Q: The target is a VOC domain-containing protein from Acidobacteriaceae: MSYRFTAMLHIPGDVREAVSFYERAFGATTGWSTPPAEDMVAQLLVHGAEFWVHPEGEAIGNPSPAQLGGTAVRLMLIVDDPDAVFDQAVASGAVVRSPMQDRDYGWRDGSVQDPFGHRWEIGKPL

The starting binder is a nanobody: QVQLQESGGGLVQAGGSLRLSCAASGNTFSIEAMGWYRQAPGKEREFVAGIALGRTYYADSVKGRFTISRDNAKNTVYLQMNSLKPEDTAVYYCAAQLAGEEPPYWGQGTQVTVSS

Predicted complex (target, then binder):
């Protein structure tokens, strides 16, 4: 038996804008989705890794970082060229939280916050 | 590899009901979404209903009339179609989307015909 793990990111506002952002920032492609709309749900694929985007909702169980005033989760995106991915994310509208650099724990990483309030650490082991 | 087998299509009068089934076999553990699409002659295939990571979603044209459900033990997805209209006439396709993979797997389709 093998385990899988994925994340469902709750998006404030128009989910189509989030899909467009992750396409630009991470080269994401859409796998499964409902028809495109503000309240769409989509599986996003990044070179075999995946995460999902879903509208924030009145169901209370679907809060976004905007509704919470932050997030307790930071997503780790482990890539071959973290500098290029980091720079592309910032060019696409993400805000730097920690600059890309070699760390004393043996990684090269940096972190950004995307326009929807989700936090991403982008890096690779050295 | 996943194989999908649809069943339950047929001819029904307007206002009637049908229940479609889609049984999945093969690498079913990796399936993250399953759903139903339909294609009328000369039209694009369109989304009808789906289950993704346990949640259900519906096209506006079928909300309140169709219900999608899944029997995880049988790896089978059902589409209960009530209050059928002639506009629902189409070939209905089951699809399954696996974790981290494009494209989805498709069934062979089952015809639903709703007569006036």
């Amino acid at each position: 038996m093998s385990y899988r793990f994925t994340a469902m990111l709750h998006i404030p506002g128009d989910v189509r804008e989030a899909v467009s952002f992750y396409e630009r920032a991470f080269g994401a492609t859409t796998g499964w989705s409902t028809p495109p709309a503000e309240d769409m749900v989509a599986q996003l694929l990044v070179h075999g890794a995946e995460f999902w985007v879903h509208p924030e909702g009145e169901a209370i169980g679907n809060p976004s970082p905007a509704q919470l005033g932050g997030t307790a989760v930071r997503l780790m995106l482990i890539v071959d060229d973290p500098d290029a991915v980091f720079d592309q994310a910032v060019a696409s509208g993400a805000v730097v939280r920690s600059p890309m650099q070699d760390r004393d724990y043996g990684w090269r990483d940096g972190s950004v916050q995307d326009p929807f309030g989700h936090r991403w650490e982008i890096g690779k082991p050295l | 590899q996943v194989q999908l087998q649809e069943s339950g299509g047929g001819l029904v009068q307007a206002g009637g009901s049908l229940r479609l089934s889609c049984a999945a076999s093969g690498n079913t553990f990796s399936i993250e979404a399953m759903g139903w699409y339909r294609q009328a002659p000369g039209k694009e295939r369109e989304f009808v209903a789906g289950i993704a990571l346990g949640r259900t979603y519906y096209a506006d044209s079928v909300k309140g009339r169709f219900t999608i459900s899944r029997d995880n033990a049988k790896n089978t997805v059902y589409l209960q179609m009530n209050s059928l209209k002639p506009e629902d006439t189409a070939v209905y396709y089951c699809a399954a989307q696996l974790a981290g993979e494009e494209p989805p797997y498709w069934g062979q389709g089952t015809q639903v015909t709703v007569s006036s």

Where do they meet?

A: On target strands carrying W32, Q43, L45, E50 and W52, and on loops including the N-terminal stretch around R4. All three binder CDRs take part. Numbering runs sequentially along each chain, with no antibody scheme. Every structure and outcome here is computed, and none has experimental support.

Q: Does S30Y/Y57F/E102Y make the binder less effective in the predictions?

A: Yes, much less. Originally, binder S30 grazes target R4, Y57 rests against target W32, T34 and V41, and E102 hydrogen-bonds to target T29 beside L45. The variant cannot be placed with confidence, so no single change can be blamed. The start remains the incumbent, the best design so far.

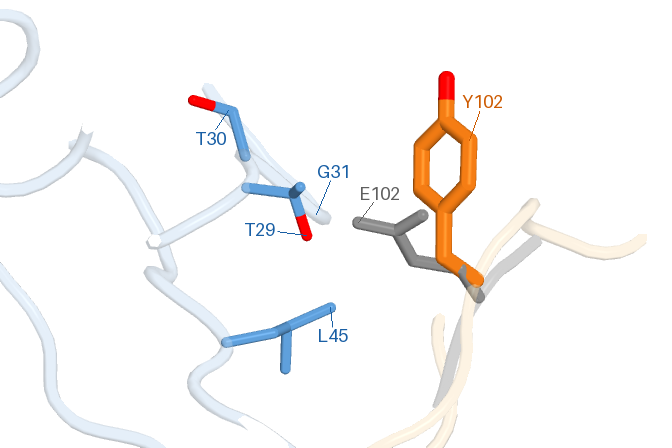
Binder E102Y near target T29, T30, G31 and L45, with the old side chain gray, the new one orange and target residues blue. In every panel, a dashed line is a polar contact in that particular model; the text goes by what most predictions agree on, which may be fewer bonds.

Q: Give me a call on Q97N: keep, cut or indifferent?

A: Keep; predicted binding improves. In CDR3, the binder's glutamine touches target G31 and W32, while asparagine touches only W32. The shorter amide may fit more comfortably, though the contacts alone don't explain the gain. This becomes the incumbent.

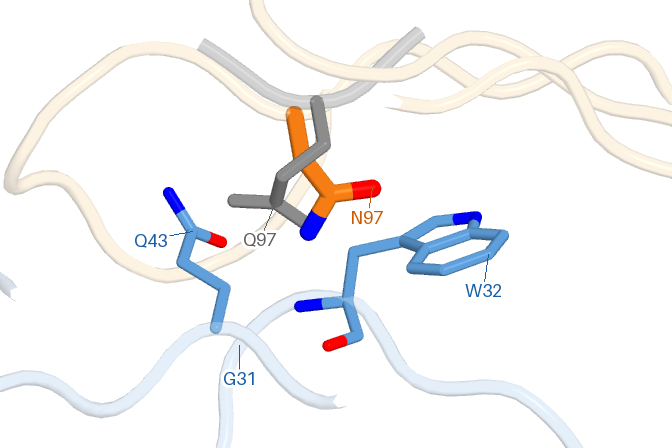
Binder Q97N beside target G31, W32 and Q43.

Q: What is the predicted consequence of F29Y/G100L/P103S?

A: Improvement. Binder Y29 retains its backbone hydrogen bond to target R4, and adds contact with M1 and S2 and a hydrogen bond to the S2 backbone. Binder L100 keeps glycine's backbone bond to target E50 while laying a side chain against A49 and E50. Position 103 makes no steady contact either way. Elsewhere, binder E102 settles against target T29, and binder E32 loses its packing with target R4 and a hydrogen bond to W52. The added contact may help, but the credit belongs to the group, and all three changes carry forward.

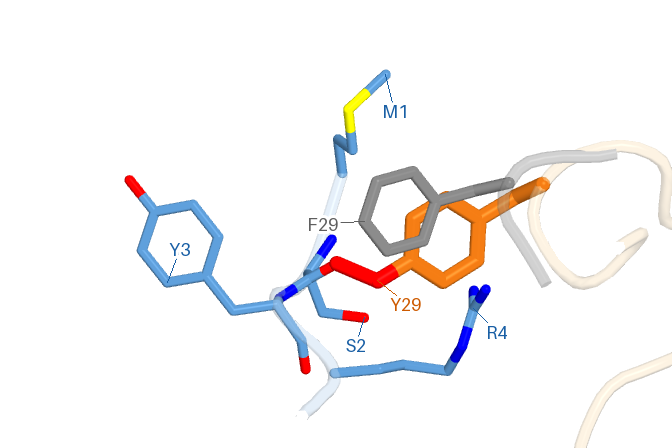
Binder F29Y beside target M1, S2, Y3 and R4.

Q: Is N97S expected to weaken binding?

A: Yes, so N97 stays. Both binder residues touch target W32, leaving the decline unexplained by contacts. Since asparagine beats both the longer glutamine and the smaller serine, size may matter here.

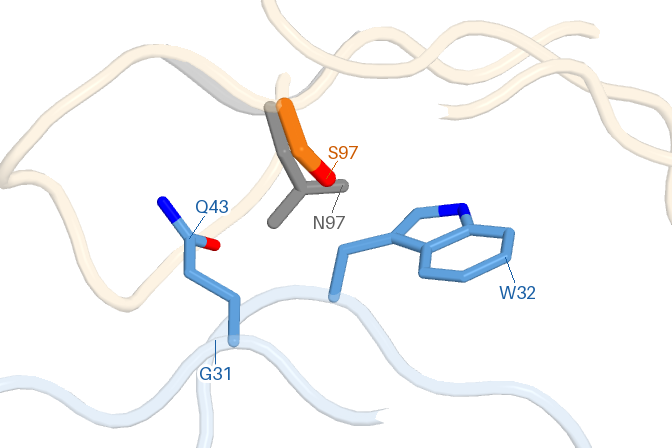
Binder N97S beside target G31, W32 and Q43.

Q: Keep, cut or indifferent on Y29N?

A: Indifferent; predicted binding is about flat, and the incumbent stands. Binder N29 gives up target M1 and S2 but preserves the backbone bond to R4. Binder E102 also loses its hydrogen bond to target T29. The tyrosine's extra contacts therefore look dispensable.

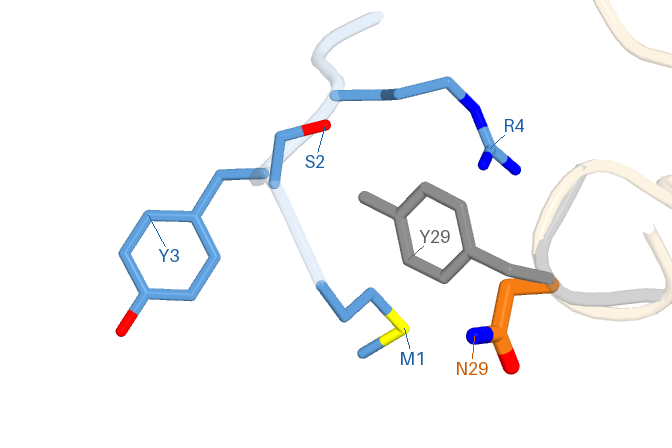
Binder Y29N near target M1, S2, Y3 and R4.

Q: A verdict on the modelled effect of Y29V/I31G/R55S?

A: Decline. Binder V29 loses steady contact with the target, including the backbone bond to R4. Position 31 has none before or after, and S55 drops arginine's faint touch on target H54 and N62. Binder L100 gains target G48, but binder E32 loses target Q43 and W52 and leaves the vicinity of E50. A disturbed CDR1 is a plausible cause, and the set is dropped.

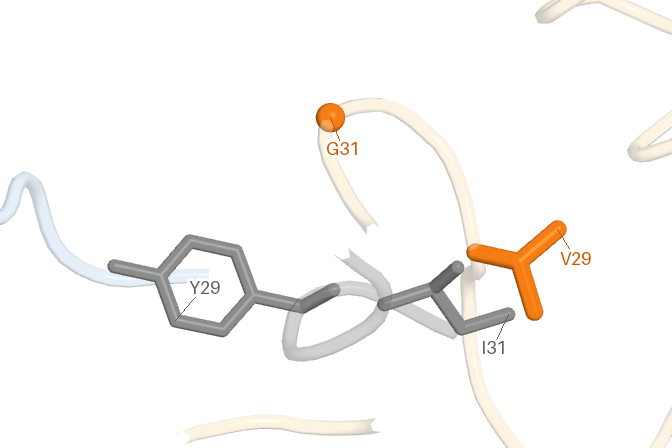
Binder Y29V and I31G, with the old binder laid onto the new pose and no target residue near enough to draw.

Q: Does E32D lower predicted binding?

A: Yes, and E32 stays. Binder D32 keeps the salt bridge to target R4, the contact with W52 and the like-charge proximity to E50. One carbon shorter, it loses the hydrogen bond to target Q43, and binder Y29 loses its bonds to target S2 and R4. Reach seems to matter as well as charge.

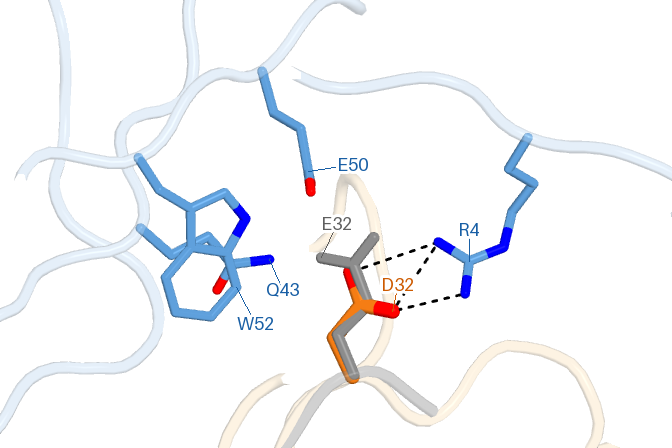
Binder E32D among target R4, Q43, E50 and W52.

Q: What is your call on E32I/N97T/L98S?

A: Cut; predicted binding worsens sharply, and no reliable pose emerges. Isoleucine cannot supply binder E32's salt bridge to target R4. The other changes affect binder N97, against target W32, and L98, whose backbone bonds to target Q43. Their separate costs are unknown.

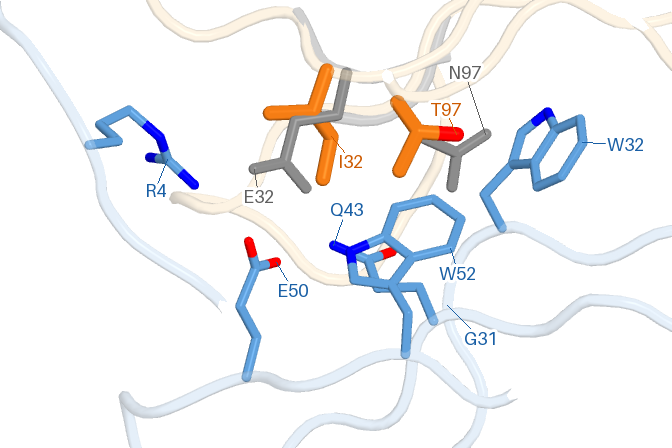
Binder E32I and N97T with target R4, G31, W32, Q43, E50 and W52.

Q: Sum up the prediction for I31V/R55F/Y57H.

A: Decline. Binder V31 now brushes target R4, and F55 trades faint contacts with target H54 and N62 for M8. But binder H57 holds only target T34, where tyrosine also covers W32 and V41, and binder E102 lets go of target T29. Those losses may outweigh the gains, and none of the changes is kept.

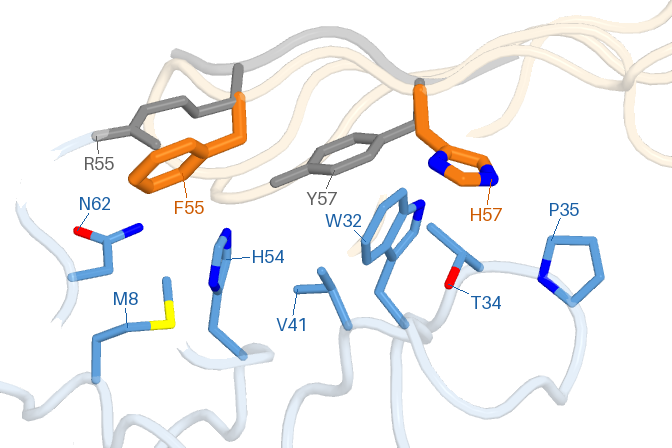
Binder Y57H and R55F with target M8, W32, T34, P35, V41, H54 and N62.

Q: Does Y57R leave the binder less effective, as modelled?

A: Yes, far less, so Y57 stays. Binder R57 keeps target T34 and hydrogen-bonds to H54, but abandons W32 and V41. Binder R55 gains target M8, while E102 loses its packing against target T29. A flexible, charged side chain is probably a poor substitute for a broad ring on this largely nonpolar patch.

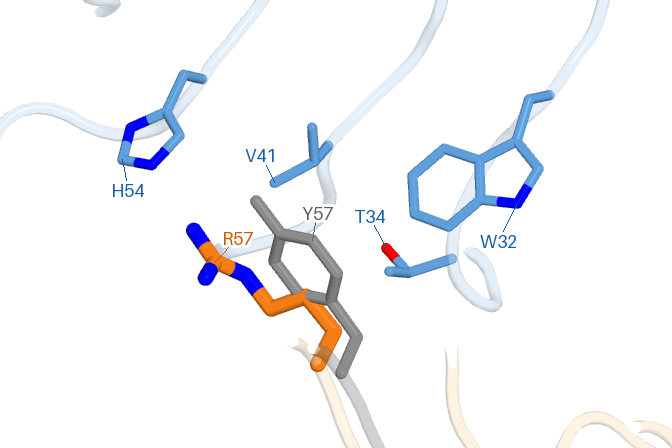
Binder Y57R near target W32, T34, V41 and H54.

Q: Keep, cut or indifferent for E32I/N97S/L100F?

A: Cut; expected binding falls steeply. Binder I32 touches target Q43 and W52, without glutamate's hydrogen bond to Q43 or salt bridge to R4. Binder S97 still meets target W32, and F100 adds target R4 to leucine's contacts. Binder Y29 loses its bonds to target S2 and R4, and A99 loses R4 too. N97S is already unfavorable alone, and the disruption around target R4 probably adds to that.

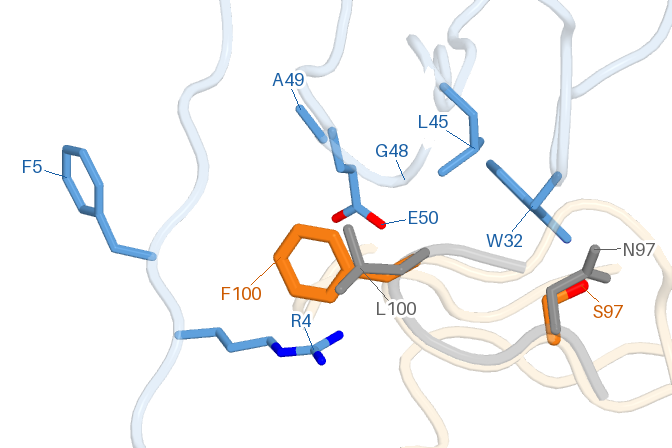
Binder L100F and N97S with target R4, F5, W32, L45, G48, A49 and E50.

Q: And the computed consequence of A52S?

A: Decline, so alanine stays. Either binder residue sits against target W32 and W52. Binder R55 gains a hydrogen bond to target H54, while Y29 loses its bond to target S2. Serine's hydroxyl finds no hydrogen-bond partner on the target, and may be costly to bury against these rings.

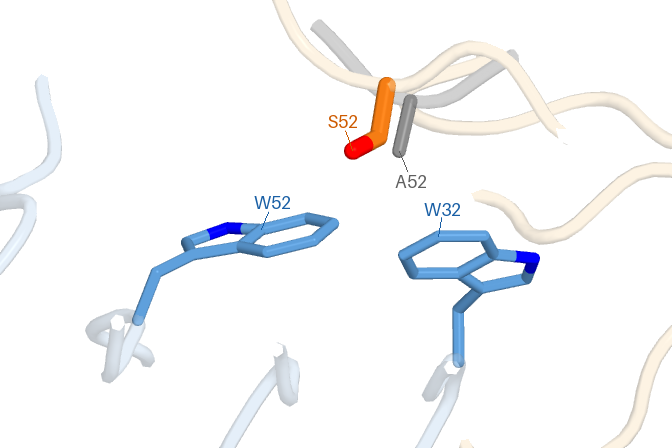
Binder A52S against target W32 and W52.

Q: Is Y29S/A52V/L100I predicted to weaken binding?

A: Yes, greatly, and it is discarded. Binder S29 keeps only the backbone bond to target R4. Binder I100 swaps target A49 for G48 and still holds E50. Binder V52 meets both target tryptophans, but its neighbor L53 loses target W52, and E102 loses its bond to target T29. The branched valine may crowd CDR2, though this round cannot isolate it.

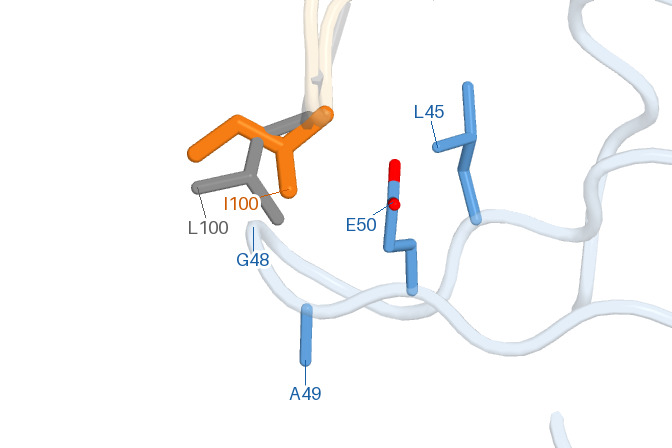
Binder L100I near target L45, G48, A49 and E50.

Q: Your call on A33N?

A: Cut; predicted binding is far worse. Binder A33 touches target W32, and asparagine reaches target W52 as well. Binder L100 gains target G48, but Y29 loses target M1 and its bonds to S2 and R4. The larger, polar side chain may push CDR1 out of place.

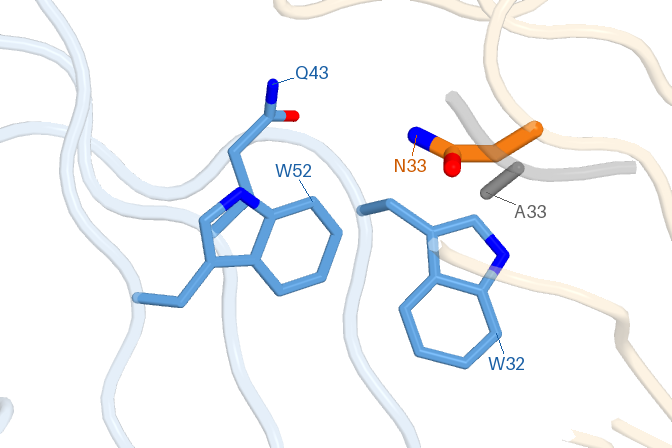
Binder A33N beside target W32, Q43 and W52.

Q: A verdict on the expected effect of G50S?

A: Improvement. In CDR2, binder G50 only skims target W32, whereas serine nestles against it and forms a hydrogen bond. That plausibly outweighs binder E102's lost packing against target T29. Unlike the serine at binder position 52, this one gains a polar interaction with the target. It joins the incumbent.

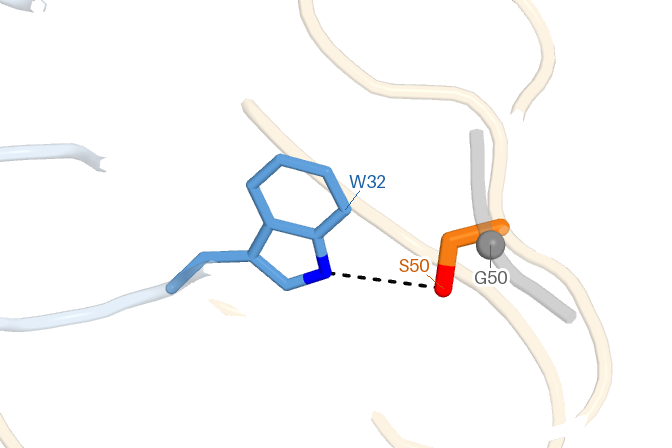
Binder G50S beside target W32.

Q: Does A99Y reduce modelled binding?

A: Yes, so A99 stays. Binder Y99 keeps alanine's contact with target R4, and adds E50 and a hydrogen bond to the F5 backbone. These extra contacts don't account for a decline; the ring's bulk may carry a cost.

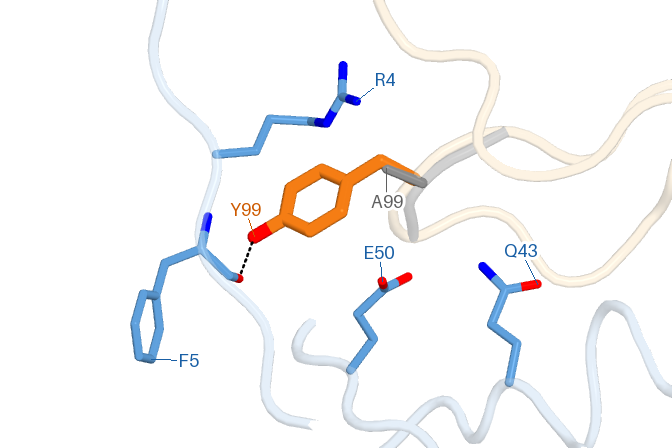
Binder A99Y among target R4, F5, Q43 and E50.

Q: Keep, cut or indifferent on N97E/L98I/E101Q?

A: Cut; predicted binding drops heavily, with no dependable placement on the target. In the incumbent, binder N97 touches target W32, L98 bonds through its backbone to target Q43, and E101 lightly meets target Q43 and L45. A charge beside the tryptophan could be unwelcome, but the three effects cannot be separated.

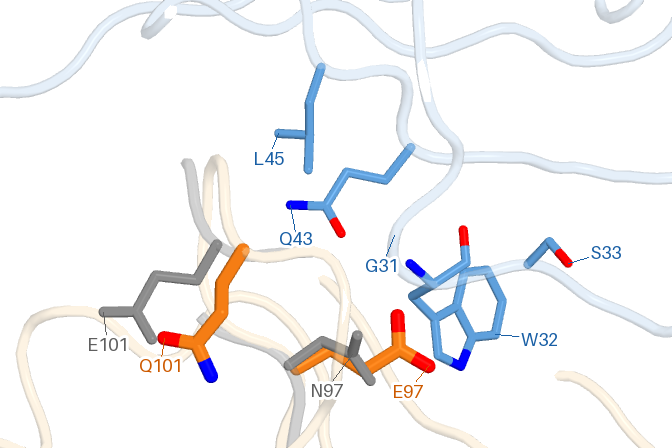
Binder N97E and E101Q near target G31, W32, S33, Q43 and L45, with the variant laid onto the earlier design's pose.

Q: Which design comes out best overall?

A: The one carrying F29Y/G50S/Q97N/G100L/P103S: QVQLQESGGGLVQAGGSLRLSCAASGNTYSIEAMGWYRQAPGKEREFVASIALGRTYYADSVKGRFTISRDNAKNTVYLQMNSLKPEDTAVYYCAANLALEESPYWGQGTQVTVSS

It is predicted to bind far better than the start, with moderate confidence in the modelled interface.

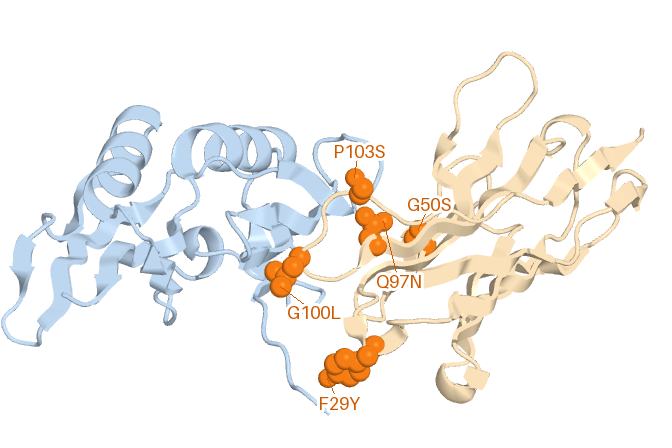
The final complex, with the target pale blue, the binder pale orange and side chains that differ from the start as orange spheres.

Q: What does this target want from a binder?

A: The predictions favor a close fit around target W32 and W52. On the binder, that means small alanines at 33 and 52, a hydrogen-bonding serine at 50, asparagine at 97 and tyrosine's broad ring at 57. Binder L53 against target W52 and F47 against target P35 complete that face, though neither is varied.

They also favor glutamate at binder 32, long enough to engage both target R4 and Q43. Backbone hydrogen bonds run from binder 29, 98 and 100 to target R4, Q43 and E50, respectively. Tyrosine and asparagine serve about equally at 29, while leucine at 100 is supported only as part of a group.

The predictions argue against shortening binder E32, putting arginine at 57, placing larger polar side chains at 33 or 52, and adding a bulky ring at 99. Extra contacts alone are no guarantee of better predicted binding.